# A helical minibinder against a streptococcal methyl-accepting chemotaxis protein

Target, from a Streptococcus methyl-accepting chemotaxis protein: MKIKTFILSSLLGAGLYQMYYKRKDIKTSFKESKTHYDKAKFDLNNIKENLAIIEQQKEKIQAINQDLTYKIRVFQKESQSHMDEIQKIVARYHQED

Starting minibinder, 86 residues: SALNYENILPQTLREIFRVKREQERQIDQLIAAVRKRGAKGPGPAAARFTKRAAKKIARIVAQSEREQQRLWRKRQRVYRNLLRAA

Predicted starting complex, target first:
């Protein structure tokens, strides 16, 4: 059972005796852990900021495509109406020949 | 009616939609790659890759916005020219 490594060393007299001699090692380990935590926090914040930018850009391209779809649909209806009128004019010209 | 089948306009619009769908697919692939790298935990490599992906996605979106504006202006010119010819 590995419970004894850190729990026993913090509570038992033999563990306290060893902790006194290993005080430098514990302090060094804590400092390294804090440095790794600070670096991870900095990188995590940078990732969060750039993920927010990515989400905003994804929303923007979806809005651009929706607006384009609407404009194209309106243009098709207007163009079809004018093409139908042109077709009527061509039909009259063909009959006159 | 007969002009709808012979009109090049629906084919051109279909190509525009295909290109836009492809751009959205590329963005989704970049997002998926960012998530896959992030699954290994935060670190300098994940932060660097996420930053590069954000820049690439922003470029794709900016190019799409400029392309849409240009295509829309071109269509307005074509439409006005058709009306003058009629």

The site is a long helical surface on which hydrophobic target residues, including I47, I54, I61, L68, I72 and F75, lie among polar ones such as N50, Q57, K58 and N65. The binder lays two helices along it in opposite directions. Helix 1 travels from around target F75 to target I54, and helix 2 returns from target D43 to target H82.

All structures and binding outcomes described here are computational estimates, and none has been measured. Each candidate is made from the incumbent, the best design so far, and compared with it. Residues belong to the binder unless identified as the target's.

## The middle of helix 1 and the end of helix 2

With the starting design as the baseline, K20L lowers predicted affinity. K20, in helix 1, rests against target N65, whereas the leucine variant cannot be placed reliably on the target. Leucine is shorter and branched, and may fit this spot less well than the flexible lysine chain. The starting design remains the incumbent.

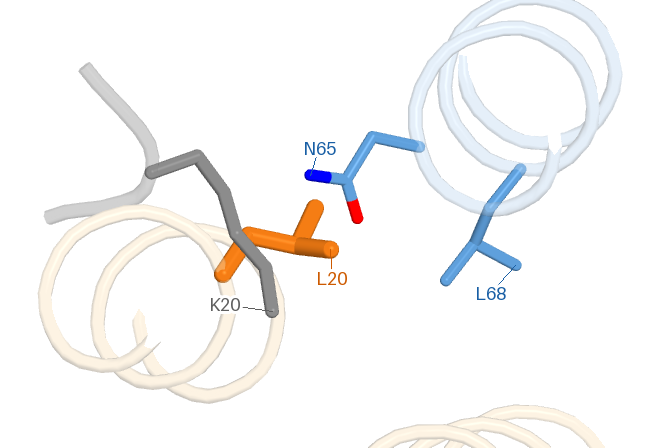
K20L beside target N65 and L68, with the old side chain in gray, the new one in orange and target residues in blue. These views use one predicted model apiece and draw its polar contacts as dashes; some don't hold up in repeat predictions, and the text doesn't count them.

With F17H+Y79R, predicted binding goes down sharply. In the incumbent, F17 in helix 1 covers target T69 and I72, while Y79 in helix 2 lies against target F75 and S79 and hydrogen-bonds to target H82. The candidate has no dependable binding geometry. Making both aromatic contacts more polar plausibly costs hydrophobic packing, but the loss cannot be assigned to either mutation, and both are dropped.

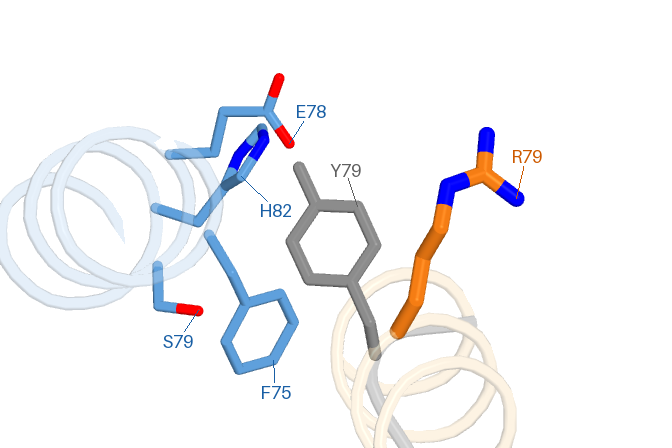
Y79R, with the variant laid onto the earlier design's pose, near target F75, E78, S79 and H82.

K20M raises the binder's predicted affinity. Methionine keeps the contact that lysine makes with target N65, and elsewhere Y5 comes to rest on target M83. Unlike leucine, methionine removes the charge while preserving an unbranched, flexible chain, which suggests that shape matters here and hydrophobicity alone is insufficient. This candidate becomes the incumbent.

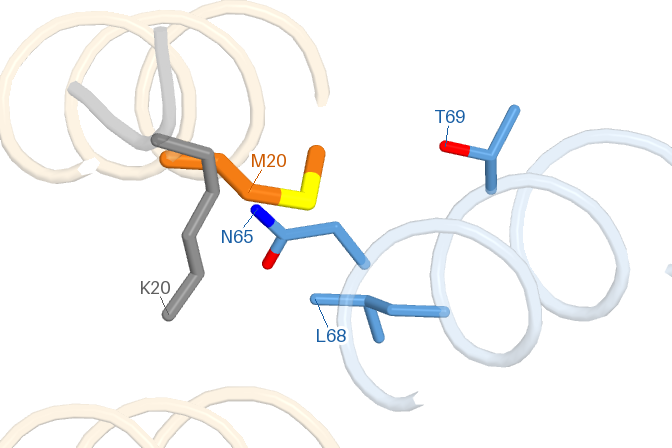
K20M with target N65, L68 and T69.

Predicted affinity after I31E stands about level with that of the incumbent. I31, in helix 1, makes a hydrophobic contact with target I54. Glutamate instead forms a salt bridge with target K58, while lying near the like charge of target E55. The D28 salt bridge to target K58 and the Y79 hydrogen bond to target H82 are lost, and I57 gains contact with target Q57. These exchanges appear to cancel, and I31 is retained.

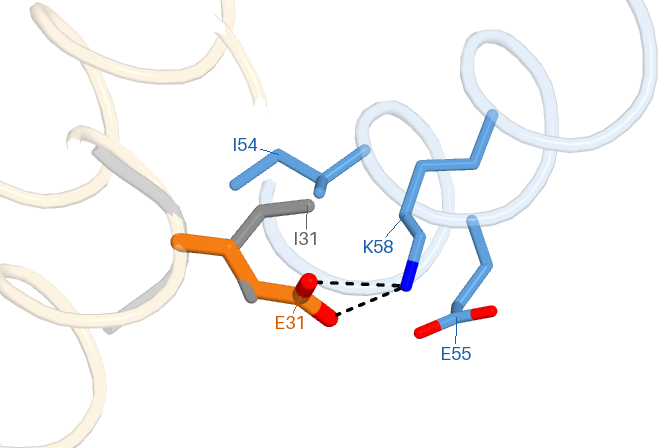
I31E with target I54, E55 and K58.

The binder bearing Y79Q is predicted to hold the target far less well than the incumbent. The mutation removes the ring that meets target F75 and S79, along with the hydrogen bond to target H82, and the resulting complex is uncertain. Since the I31E candidate loses that hydrogen bond at no net cost, the ring is probably the more important part. Y79 stays.

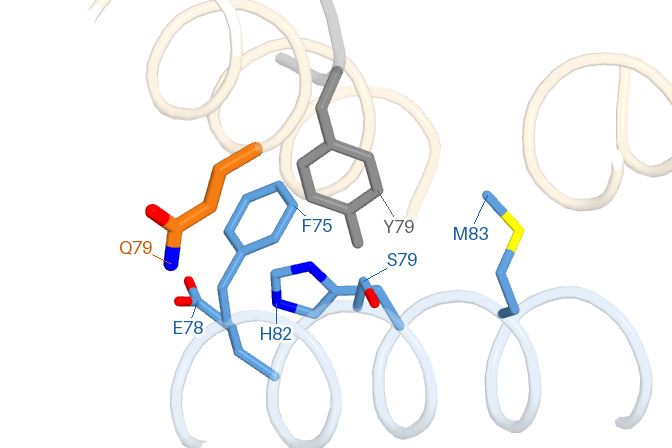
Y79Q, with the variant superimposed on the earlier design's pose, near target F75, E78, S79, H82 and M83.

## Contacts along target N50 to N65

The D28E variant is expected to bind more weakly than the incumbent. D28, in helix 1, forms a salt bridge with target K58, but glutamate only grazes that lysine. The charge is the same, so the likely explanation is geometric: the extra methylene carries the carboxylate away from a good pairing position. Aspartate is kept.

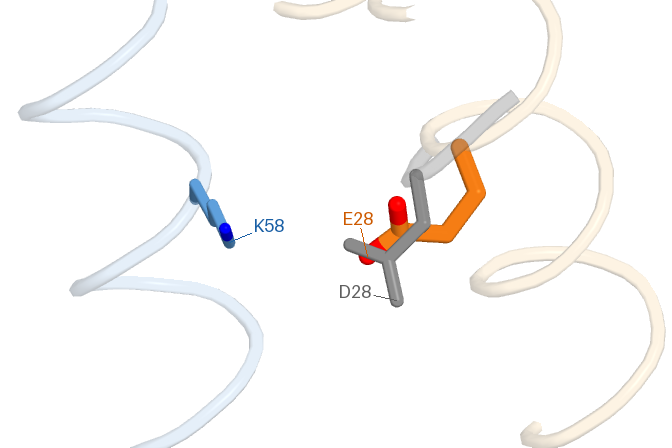
D28E with target K58.

Relative to the incumbent, E6R+A54L greatly lowers predicted affinity. E6, early in helix 1, sits near the like charge of target D84, and A54, in helix 2, fits against target N50 and I54. No reliable placement emerges for the candidate. Arginine should in principle relieve the repulsion, so crowding by leucine is a plausible cause, although neither mutation is examined alone. Neither is carried forward.

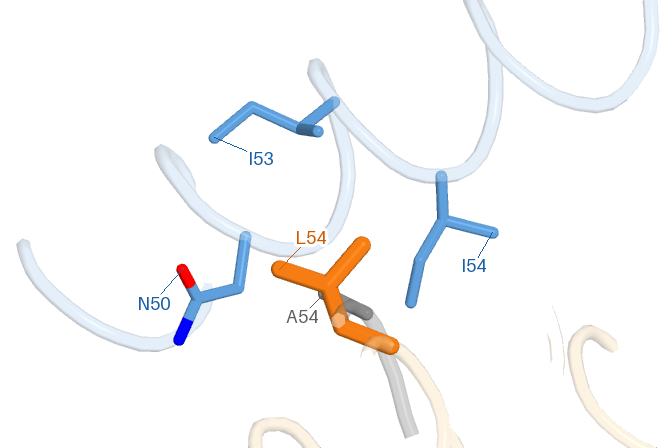
A54L with target N50, I53 and I54.

With E24N, modelled binding falls steeply. E24, in helix 1, hydrogen-bonds to target N65. Asparagine can also form hydrogen bonds, but it is shorter and uncharged, so either reach or charge may be at issue. The candidate's position on the target is too uncertain to distinguish the two, and E24 is retained.

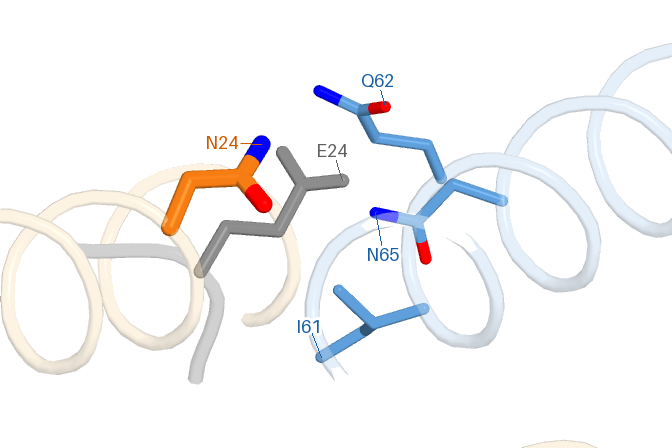
E24N with target I61, Q62 and N65.

## The face and edges of helix 2

The effect of R75V is to raise predicted affinity. In the incumbent, R75 has no persistent contact with the target, whereas valine settles against target F75. A compact nonpolar side chain plausibly suits that ring better than a long, mobile one. Elsewhere I16, Q23 and L82 gain contacts with target I72, I61 and M83, respectively. Y5 leaves target M83, L13 leaves target Q76, and E24 loses its hydrogen bond to target N65, so that bond alone is unlikely to explain the E24N result. The new incumbent carries K20M+R75V.

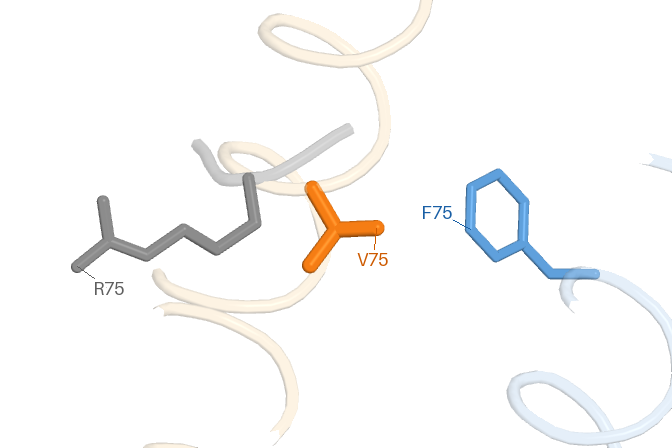
R75V with target F75.

Computed affinity after E65D is roughly level with the incumbent's. Both glutamate and the shorter aspartate lie against target I64, and V61 picks up a contact with target K60. Side-chain length seems to matter less here than at D28, which makes a salt bridge. The incumbent is unchanged.

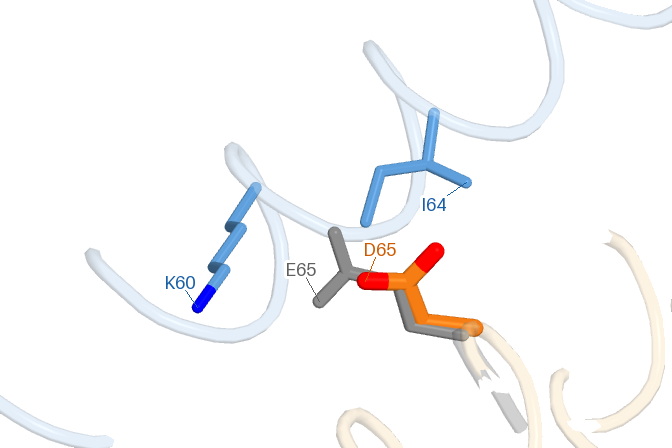
E65D with target K60 and I64.

The binder bearing K51S is predicted to hold the target about as well as the incumbent. K51 leans on target N50, while serine only brushes target N46 and N50. Farther along the interface, Q23 gains a hydrogen bond to target N65. The lysine contact appears to be minor or readily compensated, and the mutation is not adopted.

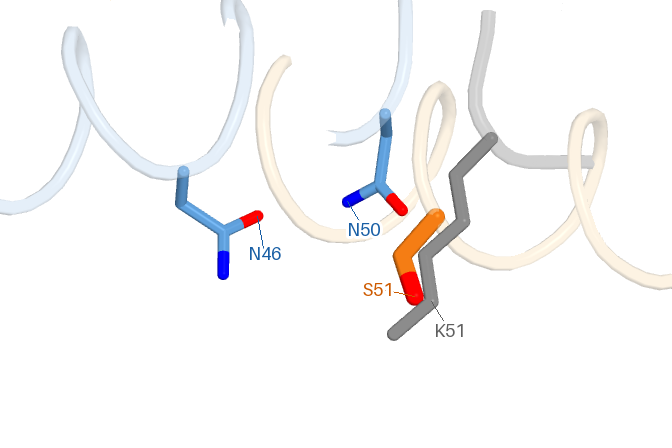
K51S with target N46 and N50.

## The N-terminal part and middle of helix 1

The E6M+Q23A variant is expected to bind more strongly than the incumbent. E6 makes only glancing contact with target Q87, but methionine lies across target I86, Q87 and V90, giving this largely hydrophobic patch a nonpolar partner. Alanine preserves the contact of Q23 with target I61. In addition, L9 meets target M83, I27 meets target I61, and the E24 hydrogen bond to target N65 returns. The methionine contacts offer a plausible explanation, but the two contributions are not separated. Both mutations enter the incumbent.

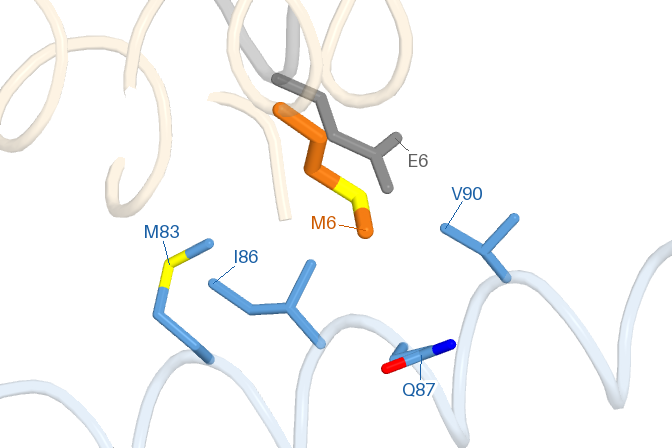
E6M with target M83, I86, Q87 and V90.

Against this incumbent, M20R leaves predicted affinity near baseline. M20 contacts target N65 and L68. Arginine stays against target N65 and hydrogen-bonds to its side chain and backbone, as well as to target T69. However, positions 20 and 16 both lose target L68, and A23 loses target I61. Arginine seems to trade nonpolar packing for hydrogen bonds that the original lysine does not make. M20 is kept.

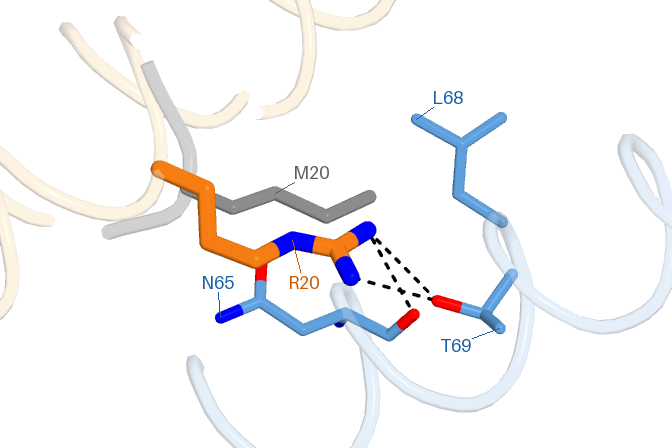
M20R with target N65, L68 and T69.

## The central stretch, from target I53 to F75

With A58Q, predicted binding stays about where it is. A58, in helix 2, touches target Q57, and glutamine keeps that contact while reaching target I53. There appears to be room for a larger side chain, but the added contact brings no clear benefit, and alanine remains.

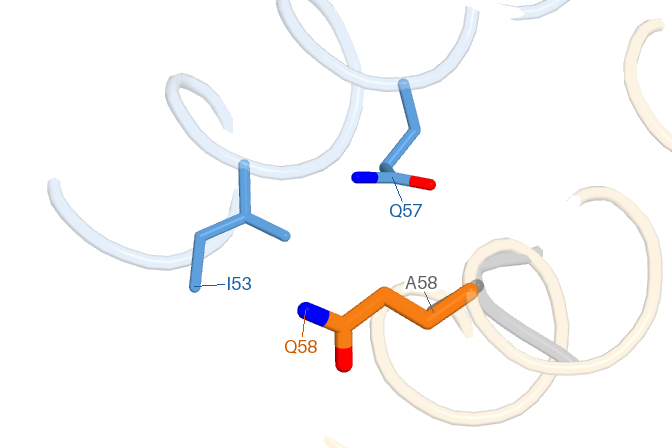
A58Q with target I53 and Q57.

E65G leaves the binder's computed affinity essentially unchanged. The contact of E65 with target I64 disappears, and glycine makes no lasting contact in its place. Together with E65D, this suggests that the side chain contributes little. Glycine generally destabilizes helices, but no penalty is evident here. The incumbent keeps E65.

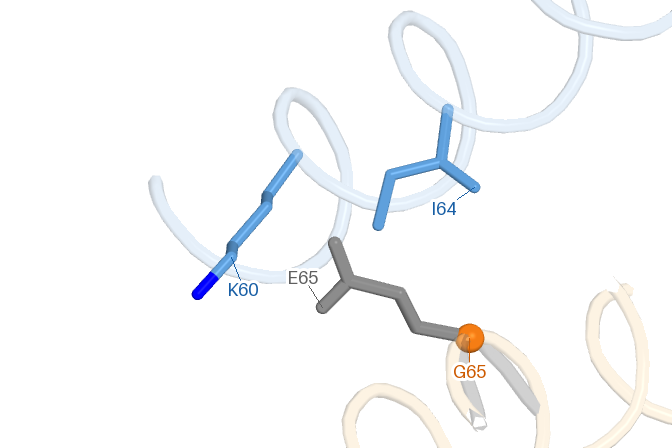
E65G with target K60 and I64.

Predicted affinity after W72Y stands close to that of the incumbent. W72, in helix 2, spans target L68, K71, I72 and F75, while the smaller tyrosine retains only target L68 and I72. An aromatic ring over those aliphatic residues may be sufficient, though the contacts do not show why the narrower coverage costs so little. Tryptophan is retained.

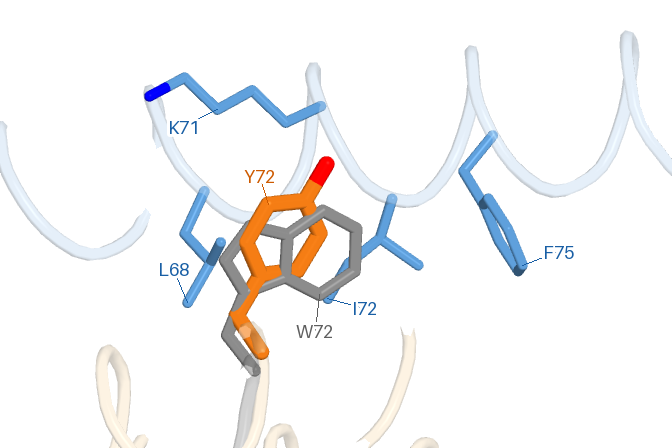
W72Y with target L68, K71, I72 and F75.

The binder bearing Q63K is modelled as binding about as well as the incumbent. Neither glutamine nor lysine at this helix 2 position engages the target consistently, so the added charge presumably lies too far from the interface to matter. The mutation is not carried forward.

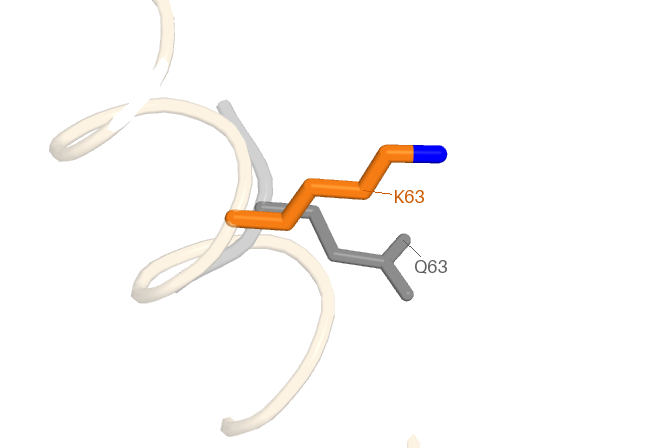
Q63K, with no target residue close enough to be drawn.

The A23Y variant is expected to bind on par with the incumbent. A23, in helix 1, sits against target I61, whereas tyrosine finds no stable partner on the target. Neighbouring E24 exchanges its hydrogen bond to target N65 for a salt bridge with target K58, which may offset the lost contact. A23 stays.

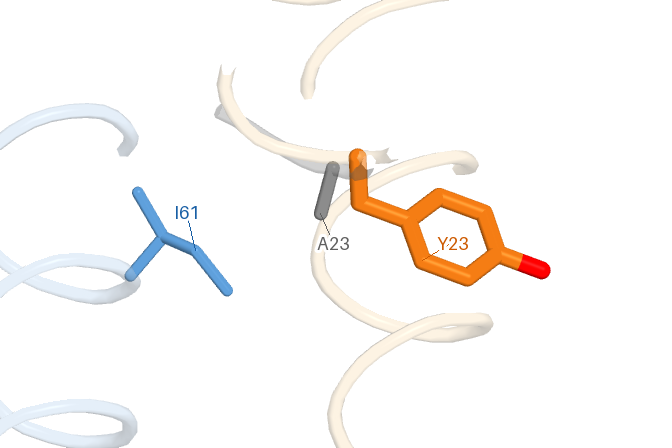
A23Y with target I61.

## The complete interface

The best design overall carries E6M+K20M+Q23A+R75V. It is predicted to bind far better than the starting design, and its interface is modelled with confidence.

Final minibinder: SALNYMNILPQTLREIFRVMREAERQIDQLIAAVRKRGAKGPGPAAARFTKRAAKKIARIVAQSEREQQRLWRKVQRVYRNLLRAA

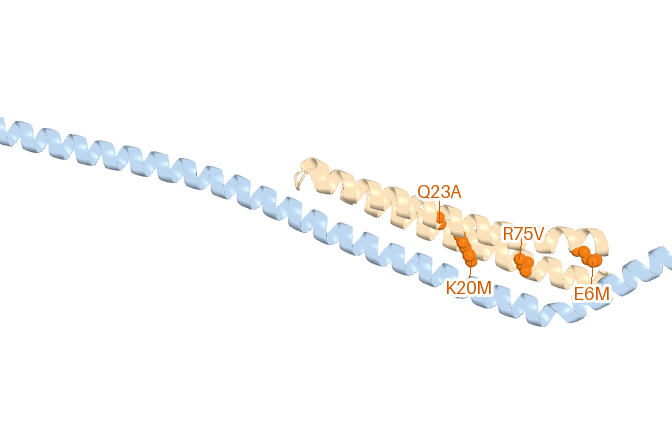
The whole final complex, with the target in pale blue, the binder in pale orange and the side chains that differ from the start as orange spheres.

The predictions favor a long nonpolar face that follows the target's hydrophobic stripe as far as target M83, I86 and V90. Around target F75, they favor an aromatic ring at position 79 and a compact hydrophobic residue, valine, at 75. Methionine at 6 extends the coverage, although its benefit is seen only together with alanine at 23. L13, I16, F17 and W72 surround target I72, and tyrosine serves about equally well at binder position 72.

Near target K58 and N65, the predictions favor particular lengths and shapes. Position 20 does best with a long, flexible side chain that either packs without a charge, as methionine does, or adds hydrogen bonds, as arginine does. Glutamate is preferred at 24 and aspartate at 28. Positions 23, 31, 51, 58, 63 and 65 tolerate the replacements examined.

The changes to avoid are leucine at 20, asparagine at 24, glutamate at 28 and loss of the ring at 79, along with the pairs F17H+Y79R and E6R+A54L. Across the series, predicted affinity seems to depend more on how a side chain fits its particular patch of the target than on added bulk or hydrophobicity alone.